User: The target is a lumazine-binding protein from Sphingomonadaceae, and the binder is a nanobody.

Target: MTDLSNGFGDHAEIARLIGRYVDGARAGDSGPMREVFSDEATICGFLGPDKFAGPIEMLFAYVDGAGPSPDIVVSIRSIQCLDGIASAVVAARHWGGHDFEDILSFVKFGAEWKIVAKTFRLVA

Starting nanobody: QLQLVESGGGLVQAGGSMRLSCAASRPIVILAVGWHRQAPGKQRELVAKISYGSTDYADSVKGRFTISRDNTKNTVYLQMNSLKVEDTAVYYCAATVALGSQTYWGQGTQVTVSS

Where do they meet?

Model: The target's site combines strand residues, including Leu47, Asp50 through Ala53, His98 and Leu122, with helical residues, including Ala61, Tyr62, Gly65 and Ala66. Numbering is sequential along each chain, rather than by an antibody scheme. None of these binders has been made or tested, so structures and outcomes alike are predictions.

User: In the binder, Ala32 grazes target Asp50, Tyr52 rests against target Leu47, Asp50 and Phe52, and Ser54 hardly reaches target Lys51. What happens with alanine 32 to arginine, tyrosine 52 to phenylalanine and serine 54 to glutamate?

Model: This variant is a far better predicted binder and becomes the parent. Arg32 forms a salt bridge with target Asp50, which loses its bridge to binder Lys49, and Glu54 pairs with target Lys51. Binder Phe52 keeps the tyrosine's contacts and adds target Tyr62. Charge pairing and a more hydrophobic ring may both help, but their contributions cannot be separated.

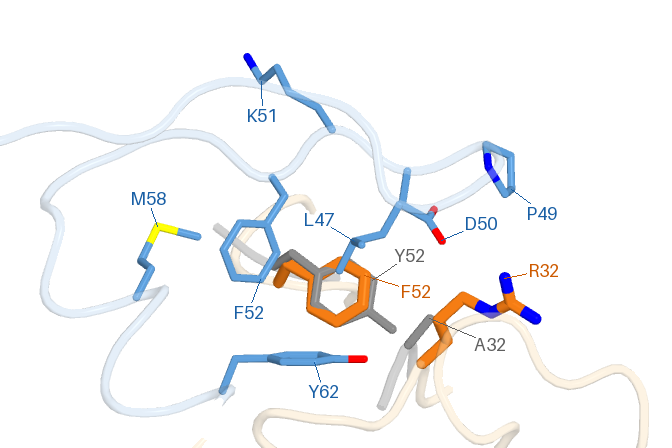
Tyrosine 52 to phenylalanine and alanine 32 to arginine, old side chains gray and new ones orange, with target residues including Leu47, Asp50 and Tyr62 in blue. The close-ups each come from a single predicted structure, whose polar contacts are dashed; the text goes by what most predictions agree on, which may be fewer bonds.

User: What about changing two of those again, phenylalanine 52 to leucine and glutamate 54 to aspartate, plus leucine 99 to glycine? Leu99 lies against target Leu47, His98 and Leu122.

Model: The combination is computed to be highly unfavorable, and no reliable pose emerges. All three side chains shrink, plausibly costing packing and reach.

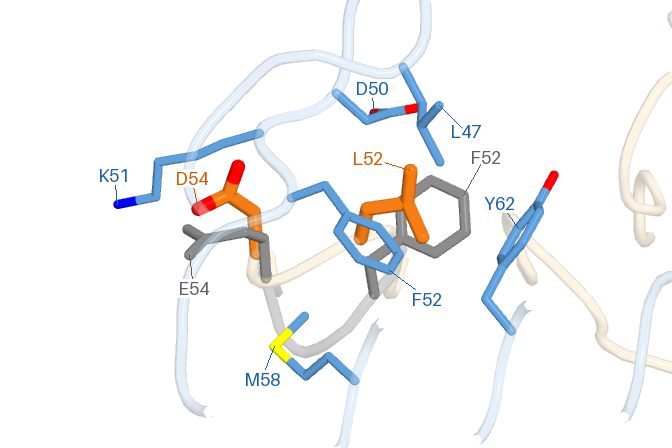
Phenylalanine 52 to leucine and glutamate 54 to aspartate, overlaid on the parent's pose near target Lys51 and Phe52.

User: And proline 27 to glycine, serine 51 to alanine and leucine 99 to serine? The originals touch target Gly65, Asp50 and the Leu47 patch, respectively.

Model: They are predicted to diminish binding greatly. The binder's placement is uncertain, but a looser CDR1 loop or lost hydrophobic contact could be responsible.

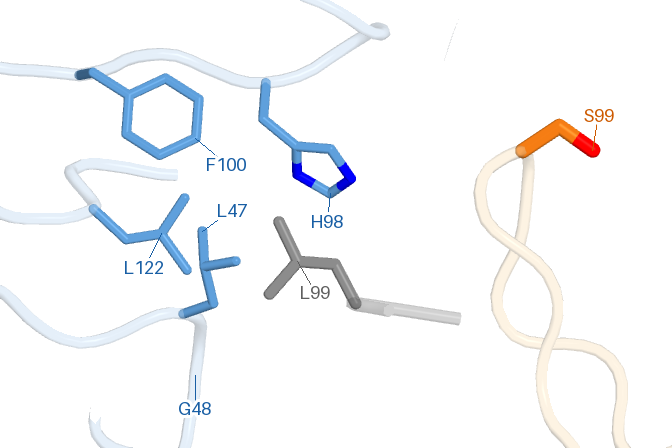
Leucine 99 to serine, overlaid on the parent's pose near target Leu47, His98 and Leu122.

User: Binder Ile28 has no lasting target contact. What does isoleucine 28 to valine do?

Model: It is predicted to boost binding and is carried forward. Val28 makes no lasting contact either, but binder Val29 gains target Tyr62, and binder Ser51 trades packing for a hydrogen bond with target Asp50. The effect is probably indirect, perhaps through loop shape.

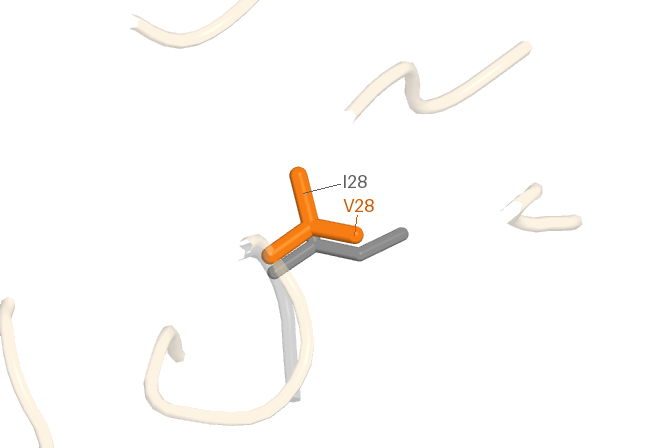
Isoleucine 28 to valine, with no target residue near enough to draw.

User: How about arginine 32 to glutamate, phenylalanine 52 to leucine, alanine 98 to valine and leucine 99 to isoleucine? Arg32 pairs with target Asp50, Ala98 touches target Tyr62, and the other two share target Leu47.

Model: This is a much poorer predicted binder, without a dependable pose. Glu32 might repel target Asp50, though the other mutations could also disturb the fit.

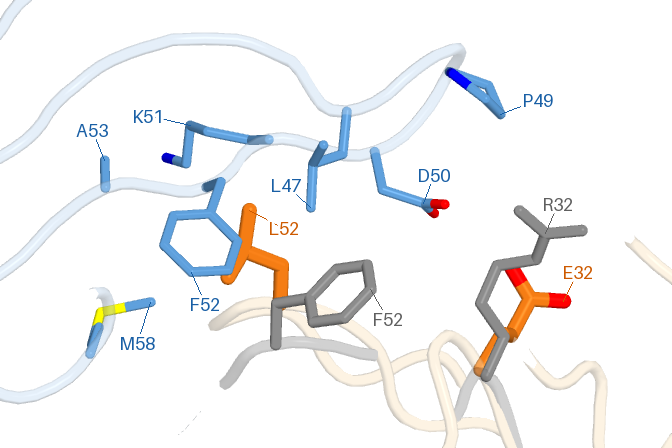
Phenylalanine 52 to leucine and arginine 32 to glutamate, overlaid on the parent's pose near target Leu47 and Asp50.

User: What of arginine 32 to isoleucine, glycine 53 to serine, threonine 96 to serine and valine 97 to isoleucine? Only Arg32 has a steady partner, target Asp50.

Model: The set is computed to be favorable and gives the new parent. Ile32 still touches target Asp50, without the salt bridge. Ser53 rests against target Lys51 and hydrogen bonds to the backbone of target Lys51 and Ala53, while binder Ser51 returns from hydrogen bonding to packing. Ser96 and Ile97 make no steady contact. The new backbone bonds may outweigh the lost bridge, although no mutation is isolated here.

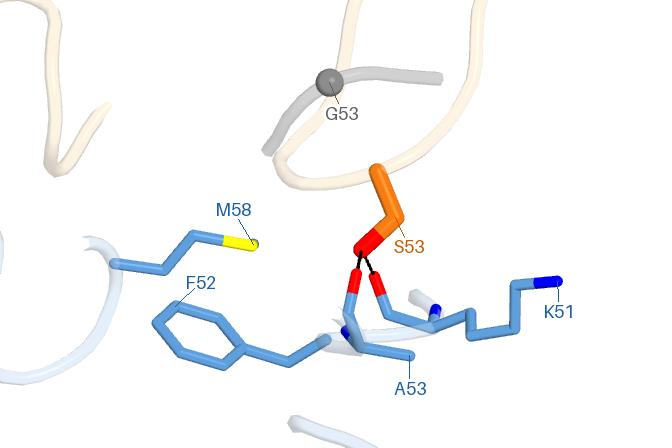
Glycine 53 to serine beside target Lys51, Phe52 and Ala53.

User: Binder residues 51 to 53 now line the target strand around Asp50 and Lys51. What follows from serine 51 to glycine, phenylalanine 52 to leucine and serine 53 to glycine?

Model: They are predicted to diminish binding sharply, leaving the pose unsettled. Losing the Ser53 hydroxyl and the aromatic ring may loosen CDR2's hold.

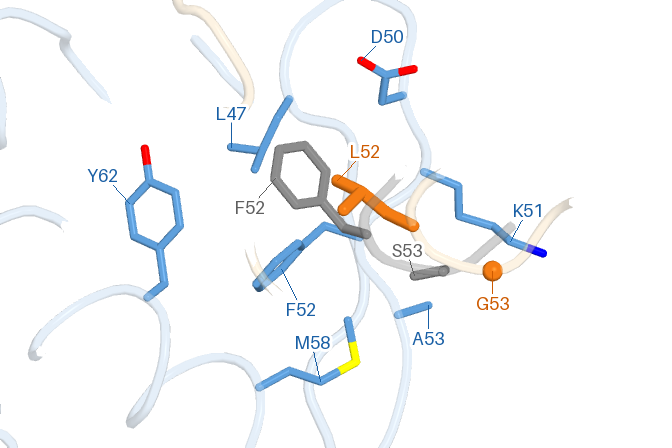
Phenylalanine 52 to leucine and serine 53 to glycine near target Lys51, Phe52 and Ala53.

User: Consider isoleucine 30 to leucine, isoleucine 32 to valine, glutamate 54 to leucine and leucine 99 to arginine. Ile30 meets target Tyr62, Gly65 and Ala66; the others meet target Asp50, Lys51 and the Leu47 patch, respectively.

Model: The variant is a far poorer predicted binder, with no trustworthy pose. Leu54 cannot form a salt bridge, and Arg99 may bring charge into a largely nonpolar patch.

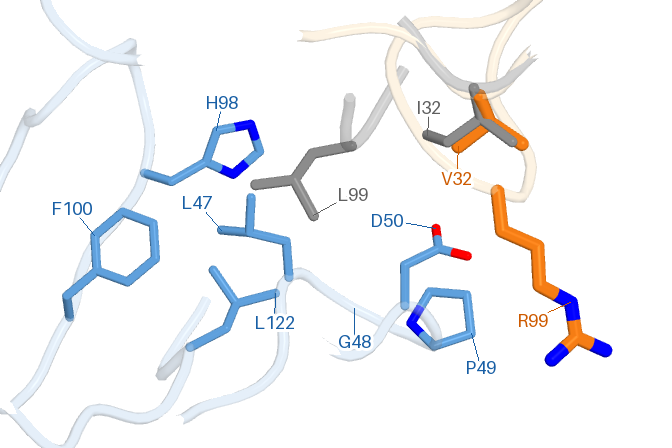
Leucine 99 to arginine and isoleucine 32 to valine, overlaid on the parent's pose near target Asp50, His98 and Leu122.

User: What about proline 27 to leucine, phenylalanine 52 to glutamate and leucine 99 to arginine? The proline touches target Gly65, and the others both touch target Leu47.

Model: This is computed to be strongly unfavorable. Its contacts are uncertain, but two hydrophobic side chains become charged, and Glu52 could repel target Asp50.

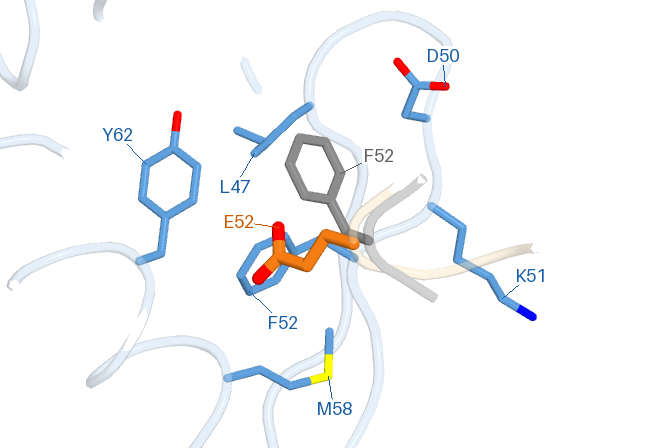
Phenylalanine 52 to glutamate, overlaid on the parent's pose near target Leu47, Asp50 and Phe52.

User: And isoleucine 30 to leucine, serine 53 to threonine and glutamate 54 to glycine? Ile30 sits on the target helix, while the others engage target Lys51.

Model: That gives a much poorer predicted binder that cannot be placed reliably. Removing the glutamate's charge may matter, as may the altered shapes at the other two positions.

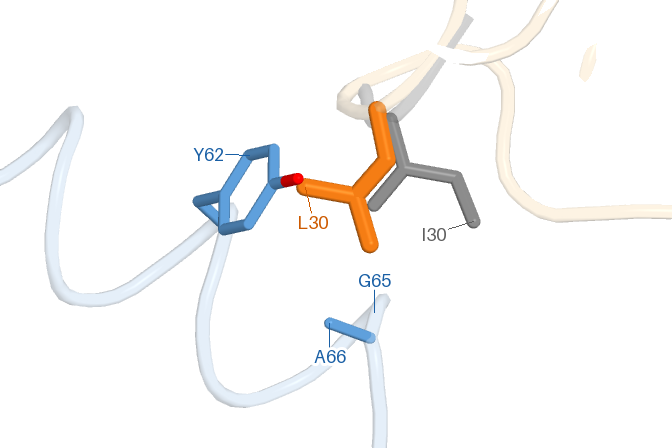
Isoleucine 30 to leucine, overlaid on the parent's pose near target Tyr62, Gly65 and Ala66.

User: Ser53 bonds to the target backbone. What does serine 53 to lysine do alone?

Model: It is predicted to diminish binding severely, and no clear pose results. Lysine is probably too long to replace serine's hydrogen bonds, and target Lys51 may repel it.

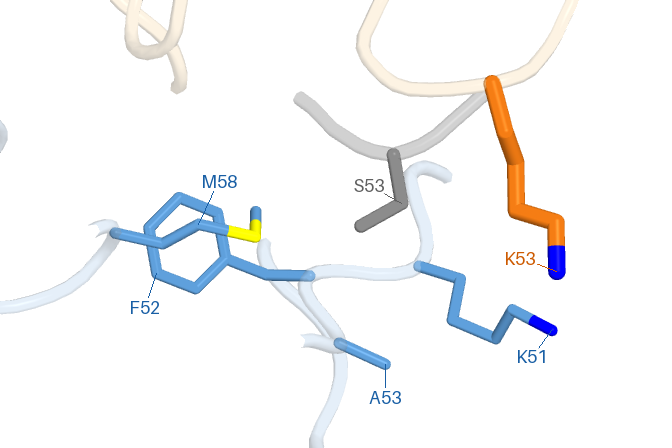
Serine 53 to lysine beside target Lys51, Phe52 and Ala53.

User: How do phenylalanine 52 to isoleucine, serine 53 to asparagine and leucine 99 to asparagine fare? The originals cover the target's Asp50 to Ala53 strand and Leu47 patch.

Model: Together they are computed to be very unfavorable. Without a convincing pose, poorer packing and disrupted hydrogen bonds are only possible explanations.

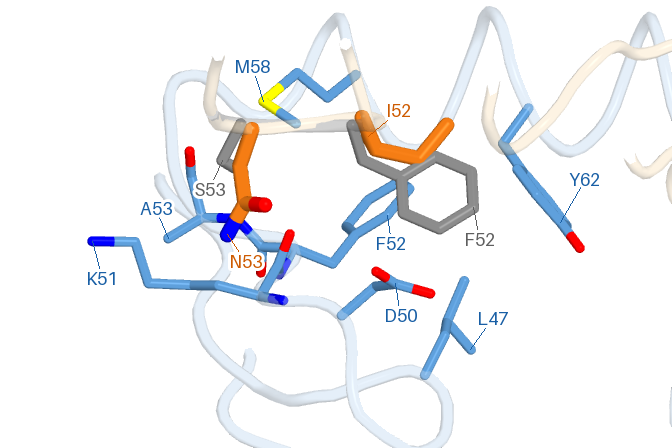
Phenylalanine 52 to isoleucine and serine 53 to asparagine, overlaid on the parent's pose near target Lys51, Phe52 and Ala53.

User: What about just leucine 99 to glutamine, where leucine meets target Leu47, His98 and Leu122?

Model: It is a poorer predicted binder, so the parent stays. Gln99 touches the same residues, suggesting that a polar amide fits here but suits the surface less well than leucine's hydrocarbon.

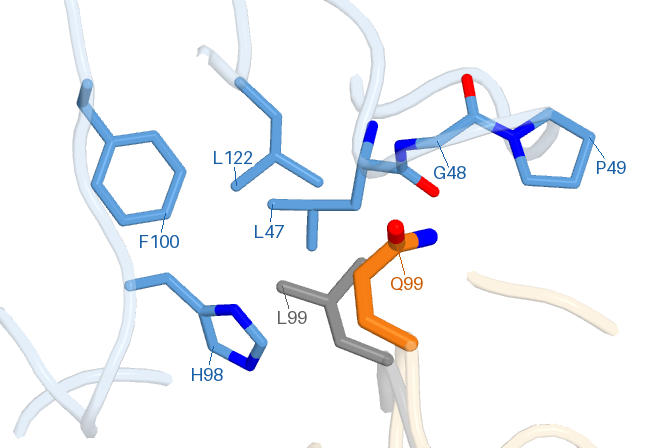
Leucine 99 to glutamine among target Leu47, His98, Phe100 and Leu122.

User: Binder Ala98 rests on target Tyr62. What about alanine 98 to aspartate?

Model: The mutation is predicted to diminish binding greatly. Asp98 keeps no steady target contact, probably because pressing a carboxylate against an aromatic ring, away from water, is costly.

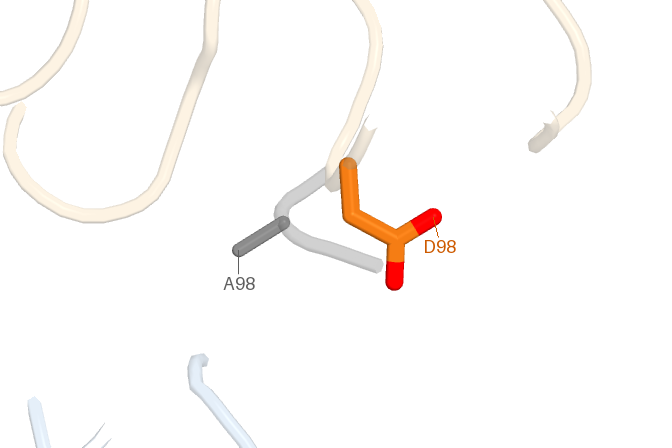
Alanine 98 to aspartate, with the parent overlaid on the variant's pose and no target residue near enough to draw.

User: And isoleucine 30 to leucine, phenylalanine 52 to tyrosine and leucine 99 to asparagine? The first two touch target Tyr62, and the third the Leu47 patch.

Model: This variant is a far poorer predicted binder with an unresolved pose. A polar residue at binder position 99 may hurt, as glutamine does, but the others could contribute.

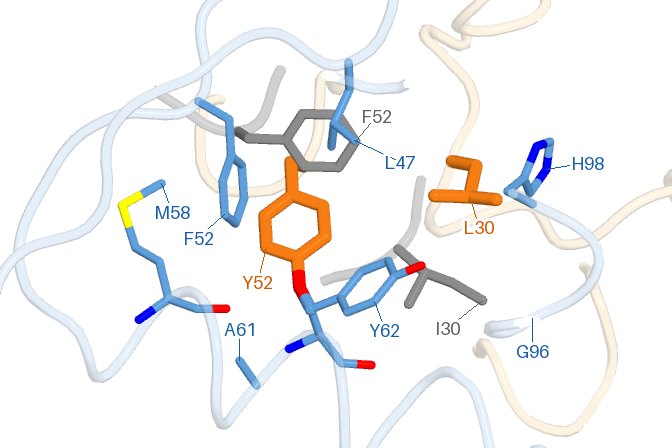
Phenylalanine 52 to tyrosine and isoleucine 30 to leucine near target Leu47, Phe52 and Tyr62.

User: What of valine 28 to isoleucine, phenylalanine 52 to tyrosine, serine 53 to threonine and leucine 99 to phenylalanine? Val28 lacks a steady partner; the rest meet the target strand and Leu47 patch.

Model: They are computed to be highly unfavorable, yielding no reliable pose. Every side chain grows, so crowding is plausible, and the favorable valine mutation is undone.

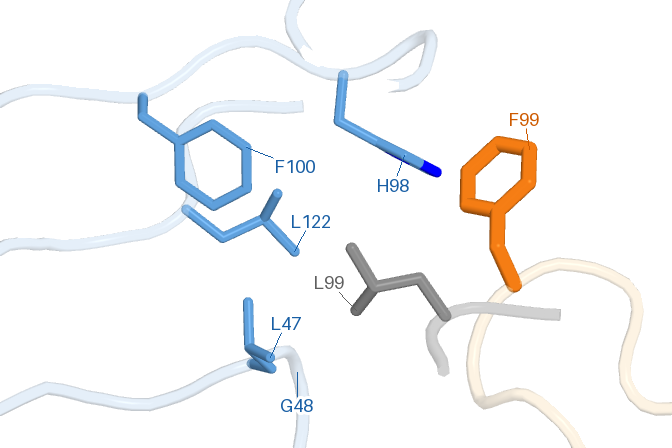
Leucine 99 to phenylalanine, overlaid on the parent's pose near target Leu47, His98 and Leu122.

User: Which design comes out best?

Model: The current parent, a far better predicted binder than the start, with a confidently modelled interface. It carries Val28, Ile32, Phe52, Ser53, Glu54, Ser96 and Ile97.

Best design: QLQLVESGGGLVQAGGSMRLSCAASRPVVILIVGWHRQAPGKQRELVAKISFSETDYADSVKGRFTISRDNTKNTVYLQMNSLKVEDTAVYYCAASIALGSQTYWGQGTQVTVSS

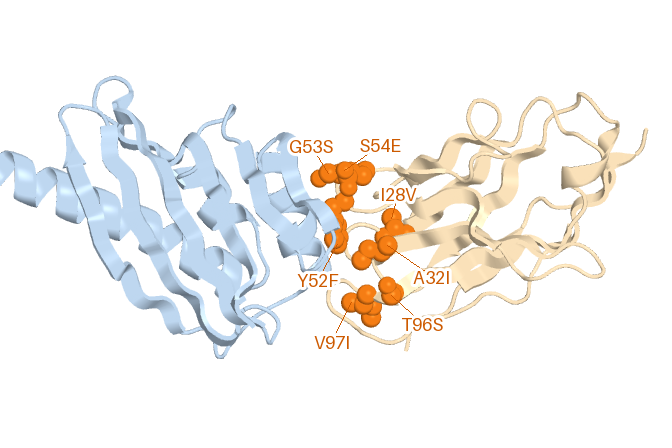
The whole final complex, target pale blue and binder pale orange, with side chains that differ from the start as orange spheres.

User: What does this target want from a binder?

Model: The predictions favor hydrophobic packing beside precisely placed polar groups. In CDR2, that means phenylalanine at 52 against target Leu47, Phe52 and Tyr62, a small serine at 53 bonding to the target backbone, and glutamate at 54 opposite target Lys51. Binder Pro27, Val29, Ile30 and Ala98 cover the target helix with nonpolar side chains, and Leu99 meets target Leu47, His98 and Leu122. Valine is favored over isoleucine at binder position 28, while position 32 can do without a salt bridge.

Single mutations argue against lysine at binder position 53, aspartate at 98 and glutamine at 99. The predictions also discourage replacing binder Ile30, Phe52 or Glu54, though that evidence comes only from combined mutations.